Student: How does a binder cover a site where exposed aromatic rings lie among arginines and lysines, mostly on beta strands? The target is a bacterial MORN repeat variant, and the binder is a helical miniprotein of 89 residues.

Target: MARRLPEKPSAQTSEPFIQNHKDGSLWATGQTKDGQPTGYWEWFRRDGTRLRSGHFTAGVQTGEWTTYDKTGQVYKVTVMKPKKPAVRSSPGGAGS

Starting binder: NKEEEKLEKEYKKLFEKTGDVEFVLVEGFEYMLQTYKFSEEDREKFREYVNKLRTSPDPDPVLDELAKQFGSEEVKLAIKVYKKLKKEQ

Tutor: It has to accommodate both greasy surfaces and charges. Each round makes substitutions in the parent sequence, the best binder so far. All structures and outcomes here are computed, without experimental confirmation.

Student: Is predicted binding worse or better with G19->P?

Tutor: Far worse. G19, in the loop after helix 1, only grazes target K70, yet the proline variant cannot be placed reliably. The loop may need glycine's backbone freedom.

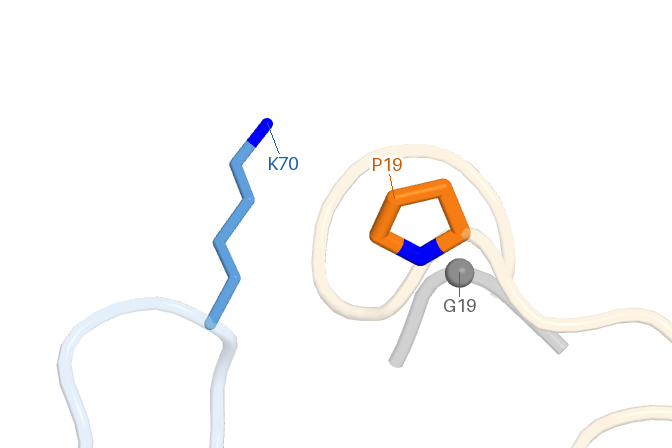
G19->P near target K70, with the old residue gray, the new one orange and target residues blue. The close-ups each come from a single predicted structure, whose polar contacts are dashed; the text goes by what most predictions agree on, which may be fewer bonds.

Student: What consequence do T18->M and Q69->N have?

Tutor: Essentially none for predicted binding, so neither is kept. In helix 1, M18 retains the backbone hydrogen bond to target R45 and adds packing against target D69 and Y75. The binder shifts and loses its salt bridges to target R52, perhaps cancelling that gain. Position 69, in helix 4, makes no lasting contact either way.

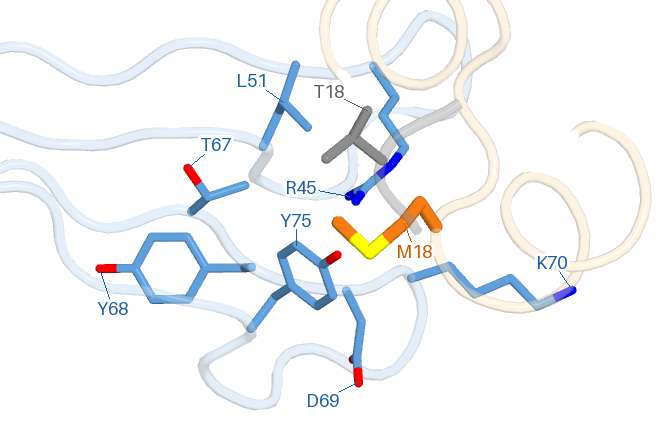
T18->M among target R45, D69 and Y75.

Student: How does G19->S with R54->K rank against the parent sequence?

Tutor: The parent is predicted to bind far more strongly. Its R54, in helix 3, lies against target W43, R52 and W65, whereas the variant has no dependable placement. Either substitution could be responsible.

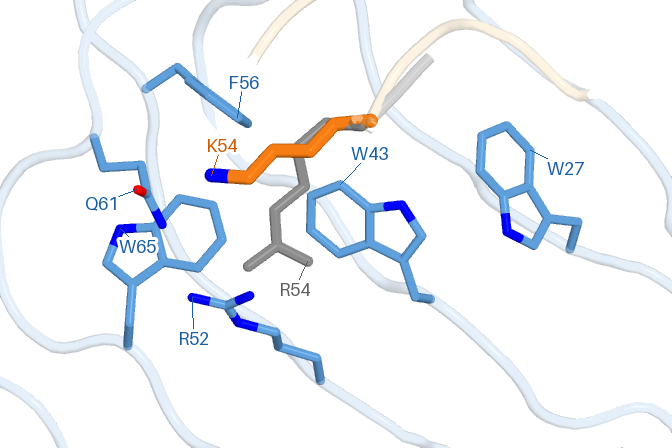
R54->K with target W43, R52 and W65.

Student: Is modelled binding enhanced by T18->W?

Tutor: No, diminished. Tryptophan keeps the backbone bond to target R45 and lies against target L51, T67 and Y75. These contacts don't explain the loss, though a rigid ring may fit less easily than threonine or flexible methionine.

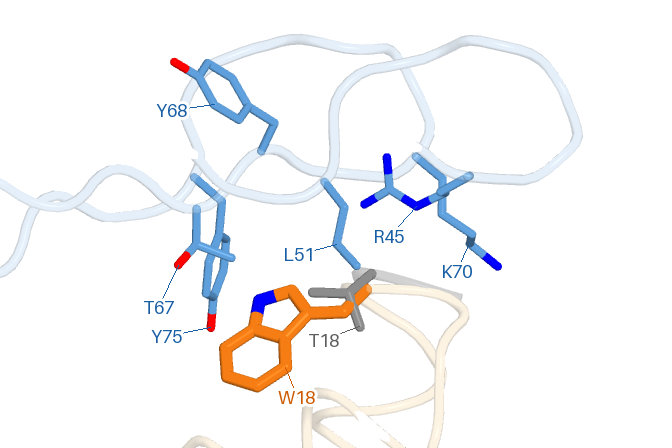
T18->W beside target R45, L51, T67 and Y75.

Student: Are K17->Y and S56->K harmful or helpful to the complex?

Tutor: Harmful, the prediction says. In helix 1, tyrosine preserves lysine's backbone bond to target K70 and its packing against target Y75. Loop position 56 still just brushes target W27, so the cause is unclear.

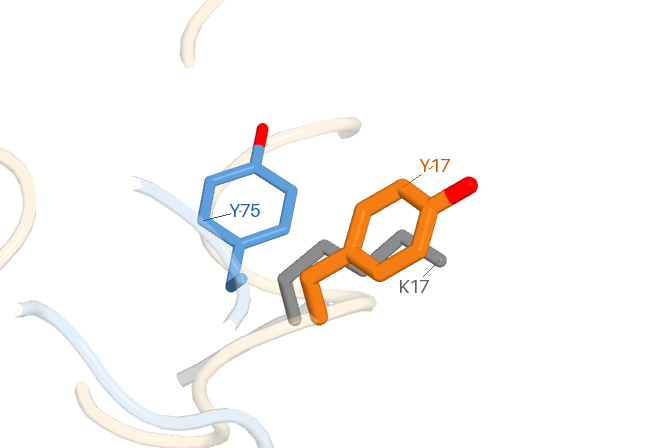
K17->Y next to target Y75.

Student: Could E30->H with R47->E give a tighter predicted hold?

Tutor: No, a looser one. E30, in helix 2, forms a salt bridge with target R52 and a hydrogen bond to target Q61, while R47, in helix 3, rests on target V60. The variant's placement is uncertain. Removing the acid at 30 may contribute.

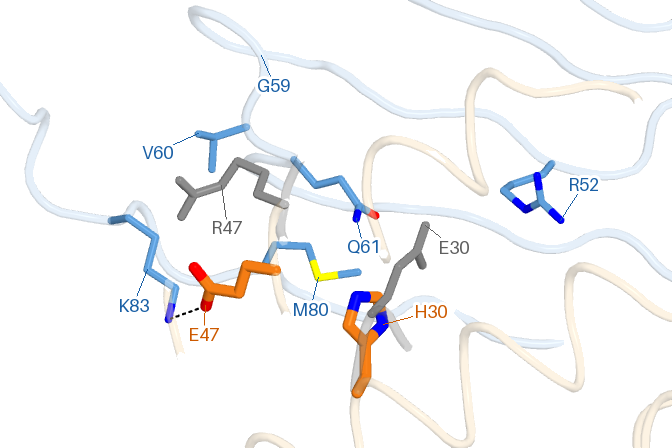
E30->H and R47->E with target R52, V60 and Q61.

Student: Is computed binding worse or better with E40->Y?

Tutor: Better, and Y40 enters the parent sequence. Neither residue at this helix 3 position touches the target steadily, so the effect may be indirect: binder R54 gains packing and a hydrogen bond with target Q61, and no longer sits close to the positive target R52.

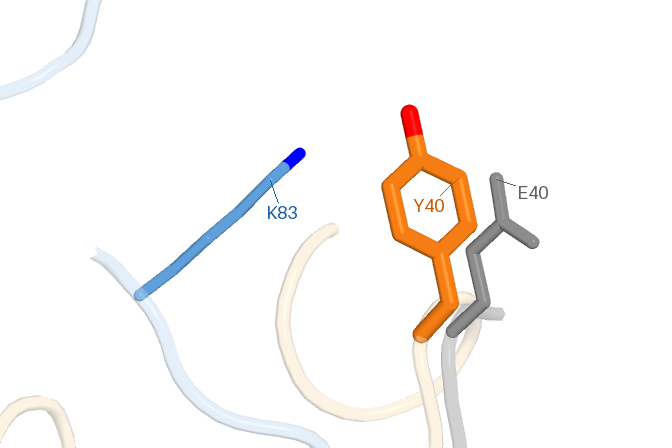
E40->Y with target K83.

Student: What do K17->W and S56->L do to the complex?

Tutor: Predicted binding becomes much weaker. The parent's K17 engages target K70 and Y75, and its S56 skims target W27, but the variant finds no convincing position. Neither substitution can be blamed alone.

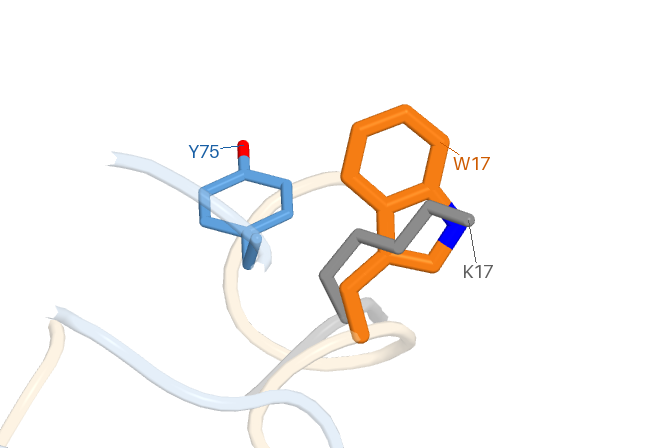
K17->W beside target Y75.

Student: Which ranks higher, the parent sequence or L14->A with R47->Y?

Tutor: Neither; they are predicted to be about equivalent, and the parent stays. Alanine in helix 1 gives up leucine's packing against target Y75. Tyrosine keeps the contact with target V60 and adds a hydrogen bond to the backbone of target Q61. The binder shifts, and gains and losses may balance.

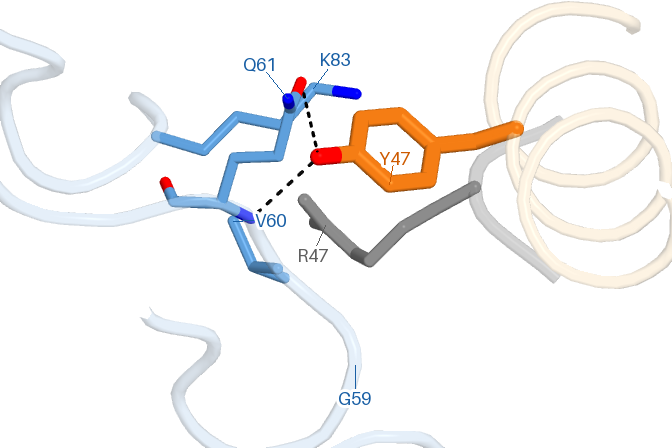
R47->Y near target G59, V60 and Q61.

Student: Do T55->H and E74->F enhance predicted binding?

Tutor: No, it is greatly diminished. T55, in helix 3, nestles against target F17 and W41, while E74, in helix 5, hardly reaches target P91. No reliable arrangement emerges for the variant. Its closer contact makes position 55 the likelier cause.

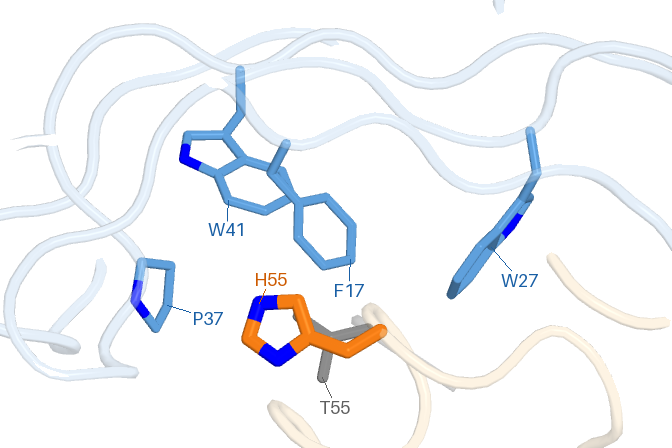
T55->H among target F17, W27, P37 and W41.

Student: Is K17->M harmful or helpful?

Tutor: It is predicted to be harmful. The binder shifts, although methionine keeps the backbone bond to target K70 and the packing against target Y75. Methionine resembles lysine's hydrocarbon stem, so the charged tip may matter in a way the contacts don't show.

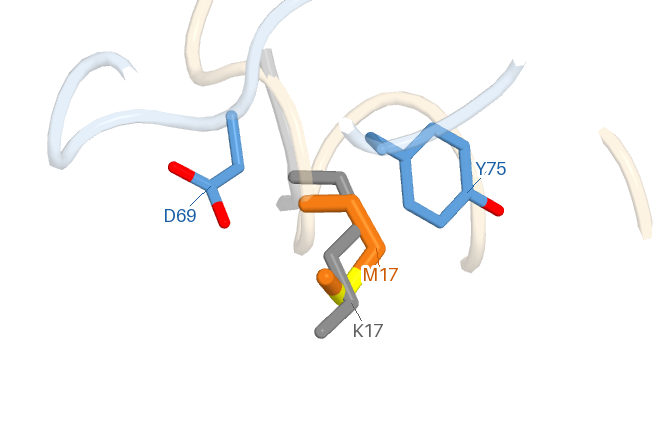
K17->M with target D69 and Y75.

Student: Could L14->E with K37->P tighten the modelled hold?

Tutor: Yes, and both join the parent sequence. Like leucine, E14 lies against target Y75, but it also hydrogen-bonds to it and forms a salt bridge with target K76. In a loop, P37 gives up lysine's contacts with target A86, V87 and R88, and the binder shifts. The new polar pairing plausibly helps, though neither substitution is tested alone.

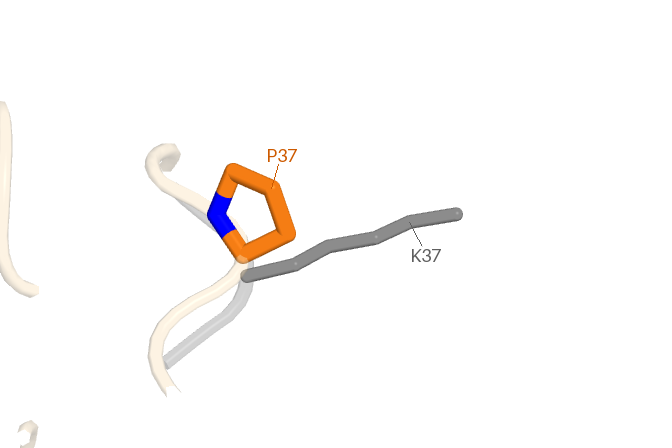
K37->P, with the old binder laid onto the new pose and no target residue near enough to draw.

Student: Is predicted binding worse or better with K17->M and Q34->M?

Tutor: Worse. M17 again keeps lysine's contacts. In helix 2, M34 still touches target M80 but loses glutamine's backbone hydrogen bond to target K83. The earlier round with K17->M alone suggests that it could account for the loss.

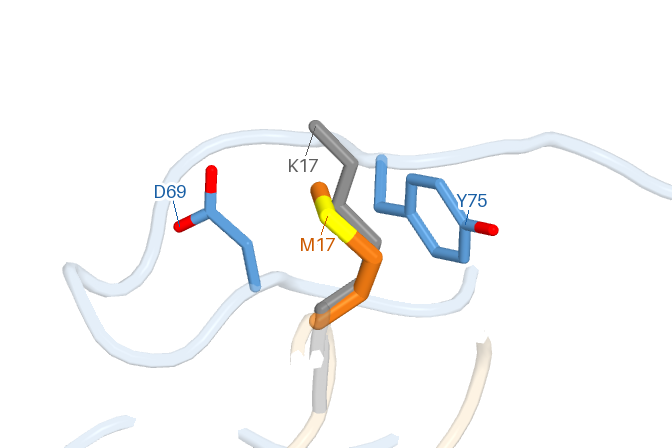
K17->M near target D69 and Y75.

Student: What follows from E30->S with N51->Q?

Tutor: Binding is expected to become far weaker. Serine loses the salt bridge to target R52 and scarcely reaches target Q61. In helix 3, Q51 still meets target P37 but lacks asparagine's hydrogen bond to the backbone of target G59. Both polar links may depend on side-chain length.

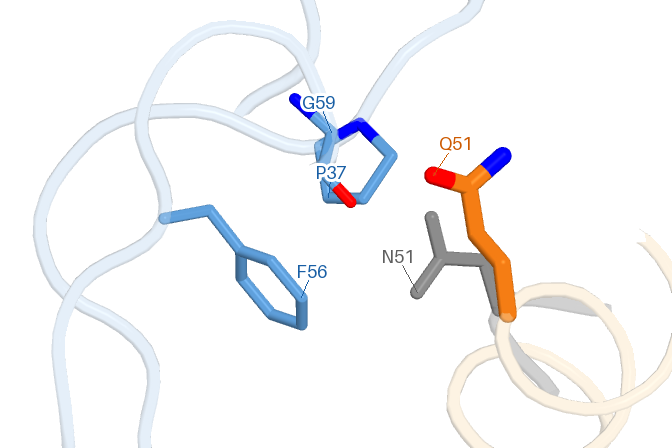
N51->Q beside target P37, F56 and G59.

Student: How does F23->M with R54->M rank against the parent sequence?

Tutor: The variant appears stronger in the prediction and becomes the parent. In helix 2, M23 keeps phenylalanine's packing against target L51 and R52, trading target T67 for W43. M54 retains the backbone bond to target W43 and the packing against target W43 and F56, trading target Q61 for W65. It also removes a positive charge that, in this parent, sits near target R52. Flexible, neutral chains may suit this aromatic patch, but the credit belongs to the pair.

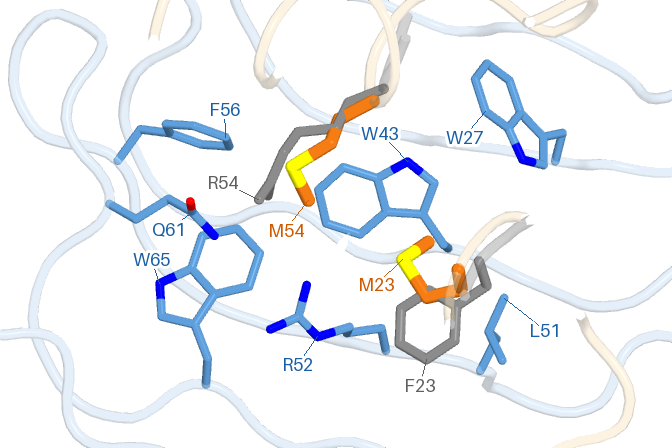
R54->M and F23->M with target W43, L51, R52, F56 and W65.

Student: Is computed binding enhanced by F46->M with T55->F?

Tutor: No, sharply diminished. Position 46, in helix 3, has no steady target partner before or after. F55 keeps threonine's contact with target W41 but leaves target F17 for P37, W43 and F56, and the binder shifts. The ring may be too bulky there.

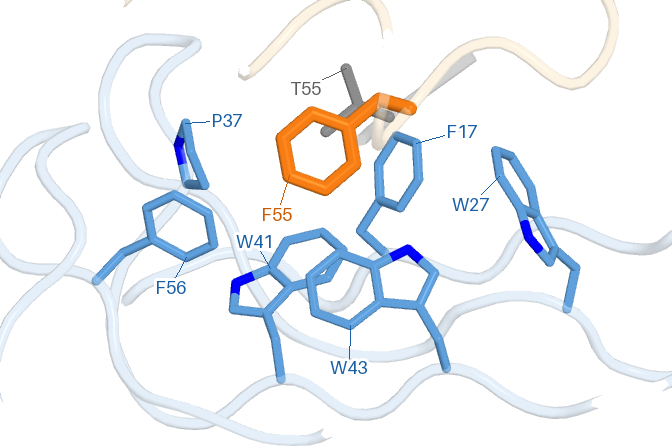
T55->F among target F17, P37, W41, W43 and F56.

Student: Does F38->M harm or help the complex?

Tutor: Neither; it is predicted to be roughly neutral and is not kept. That fits a loop position where neither side chain consistently meets the target.

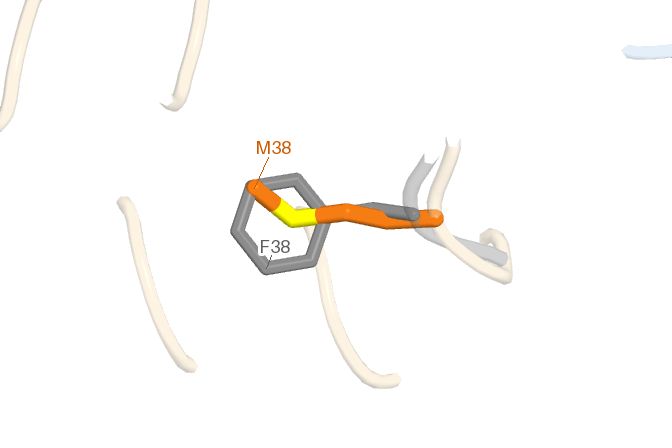
F38->M, with no target residue close enough to draw.

Student: Could E30->R give a tighter predicted hold?

Tutor: No, a looser one. Arginine still hydrogen-bonds to target Q61 and adds packing against target M80, but the salt bridge with target R52 gives way to neighbouring positive charges. Repulsion probably contributes, and a preference for an acid also fits the histidine and serine rounds.

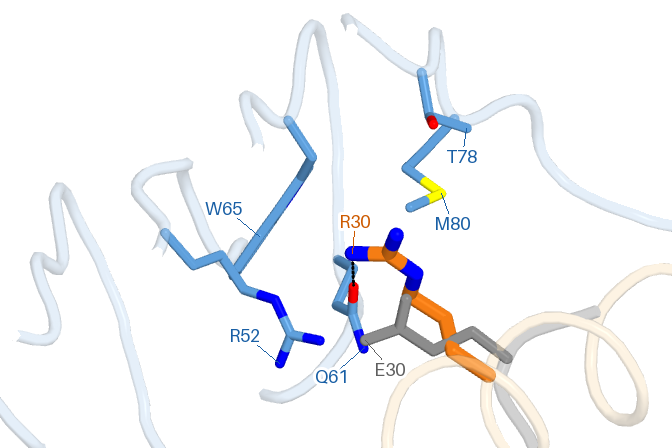
E30->R with target R52, Q61 and M80.

Student: Is modelled binding worse or better with R43->I and T55->F?

Tutor: Worse. Isoleucine in helix 3 removes a positive charge near target K83 and makes no lasting contact. F55 again loses target F17 while touching target P37, W41 and F56. Every round that enlarges position 55 fares badly, which suggests limited room, although each includes another substitution.

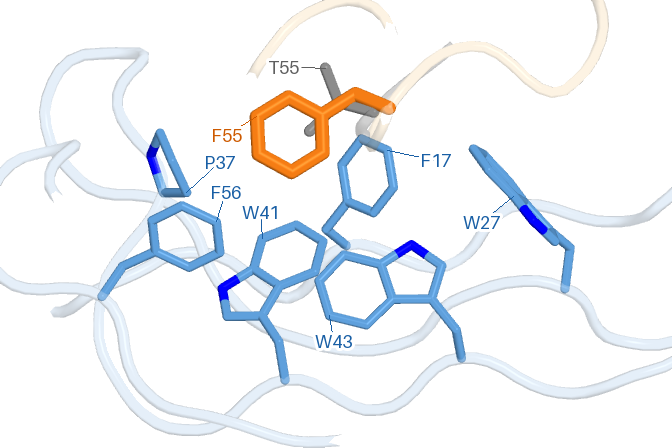
T55->F beside target F17, P37, W41 and F56.

Student: Which design is best overall?

Tutor: The one carrying L14->E, F23->M, K37->P, E40->Y and R54->M. It is predicted to bind far better than the start, with a confidently modelled interface.

Final binder: NKEEEKLEKEYKKEFEKTGDVEMVLVEGFEYMLQTYPFSYEDREKFREYVNKLMTSPDPDPVLDELAKQFGSEEVKLAIKVYKKLKKEQ

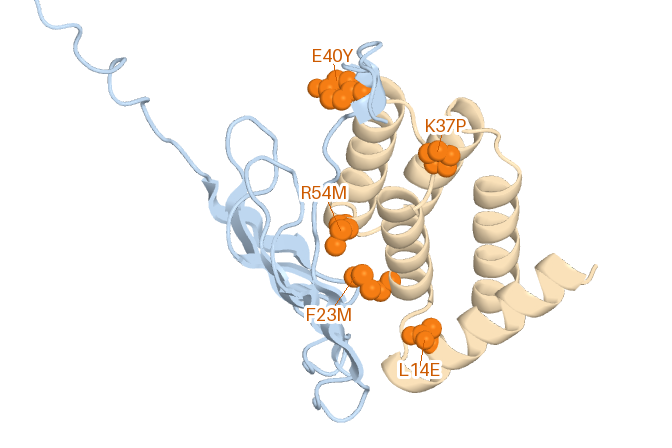
The whole final complex, with the target pale blue, the binder pale orange and side chains that differ from the start as orange spheres.

Student: So what does this target want from a binder?

Tutor: The predictions favor acids facing its positive charges: binder E14 and E27 pair with target K76, and binder E27 and E30 with target R52. They favor flexible, nonpolar methionines at binder positions 23 and 54, judged together, over target W43, L51, F56 and W65. Tyrosine at binder position 40 also helps, apparently indirectly.

They also favor keeping the binder's K17 against target Y75 and its G19 in the loop. With less certainty, since the evidence comes from paired substitutions, they favor N51 bonding to the backbone of target G59 and a small T55 against target F17 and W41. In the binder, they argue against proline at 19, a positive charge at 30, and bulky rings at 18 or, probably, 55, even when those rings touch more of the target.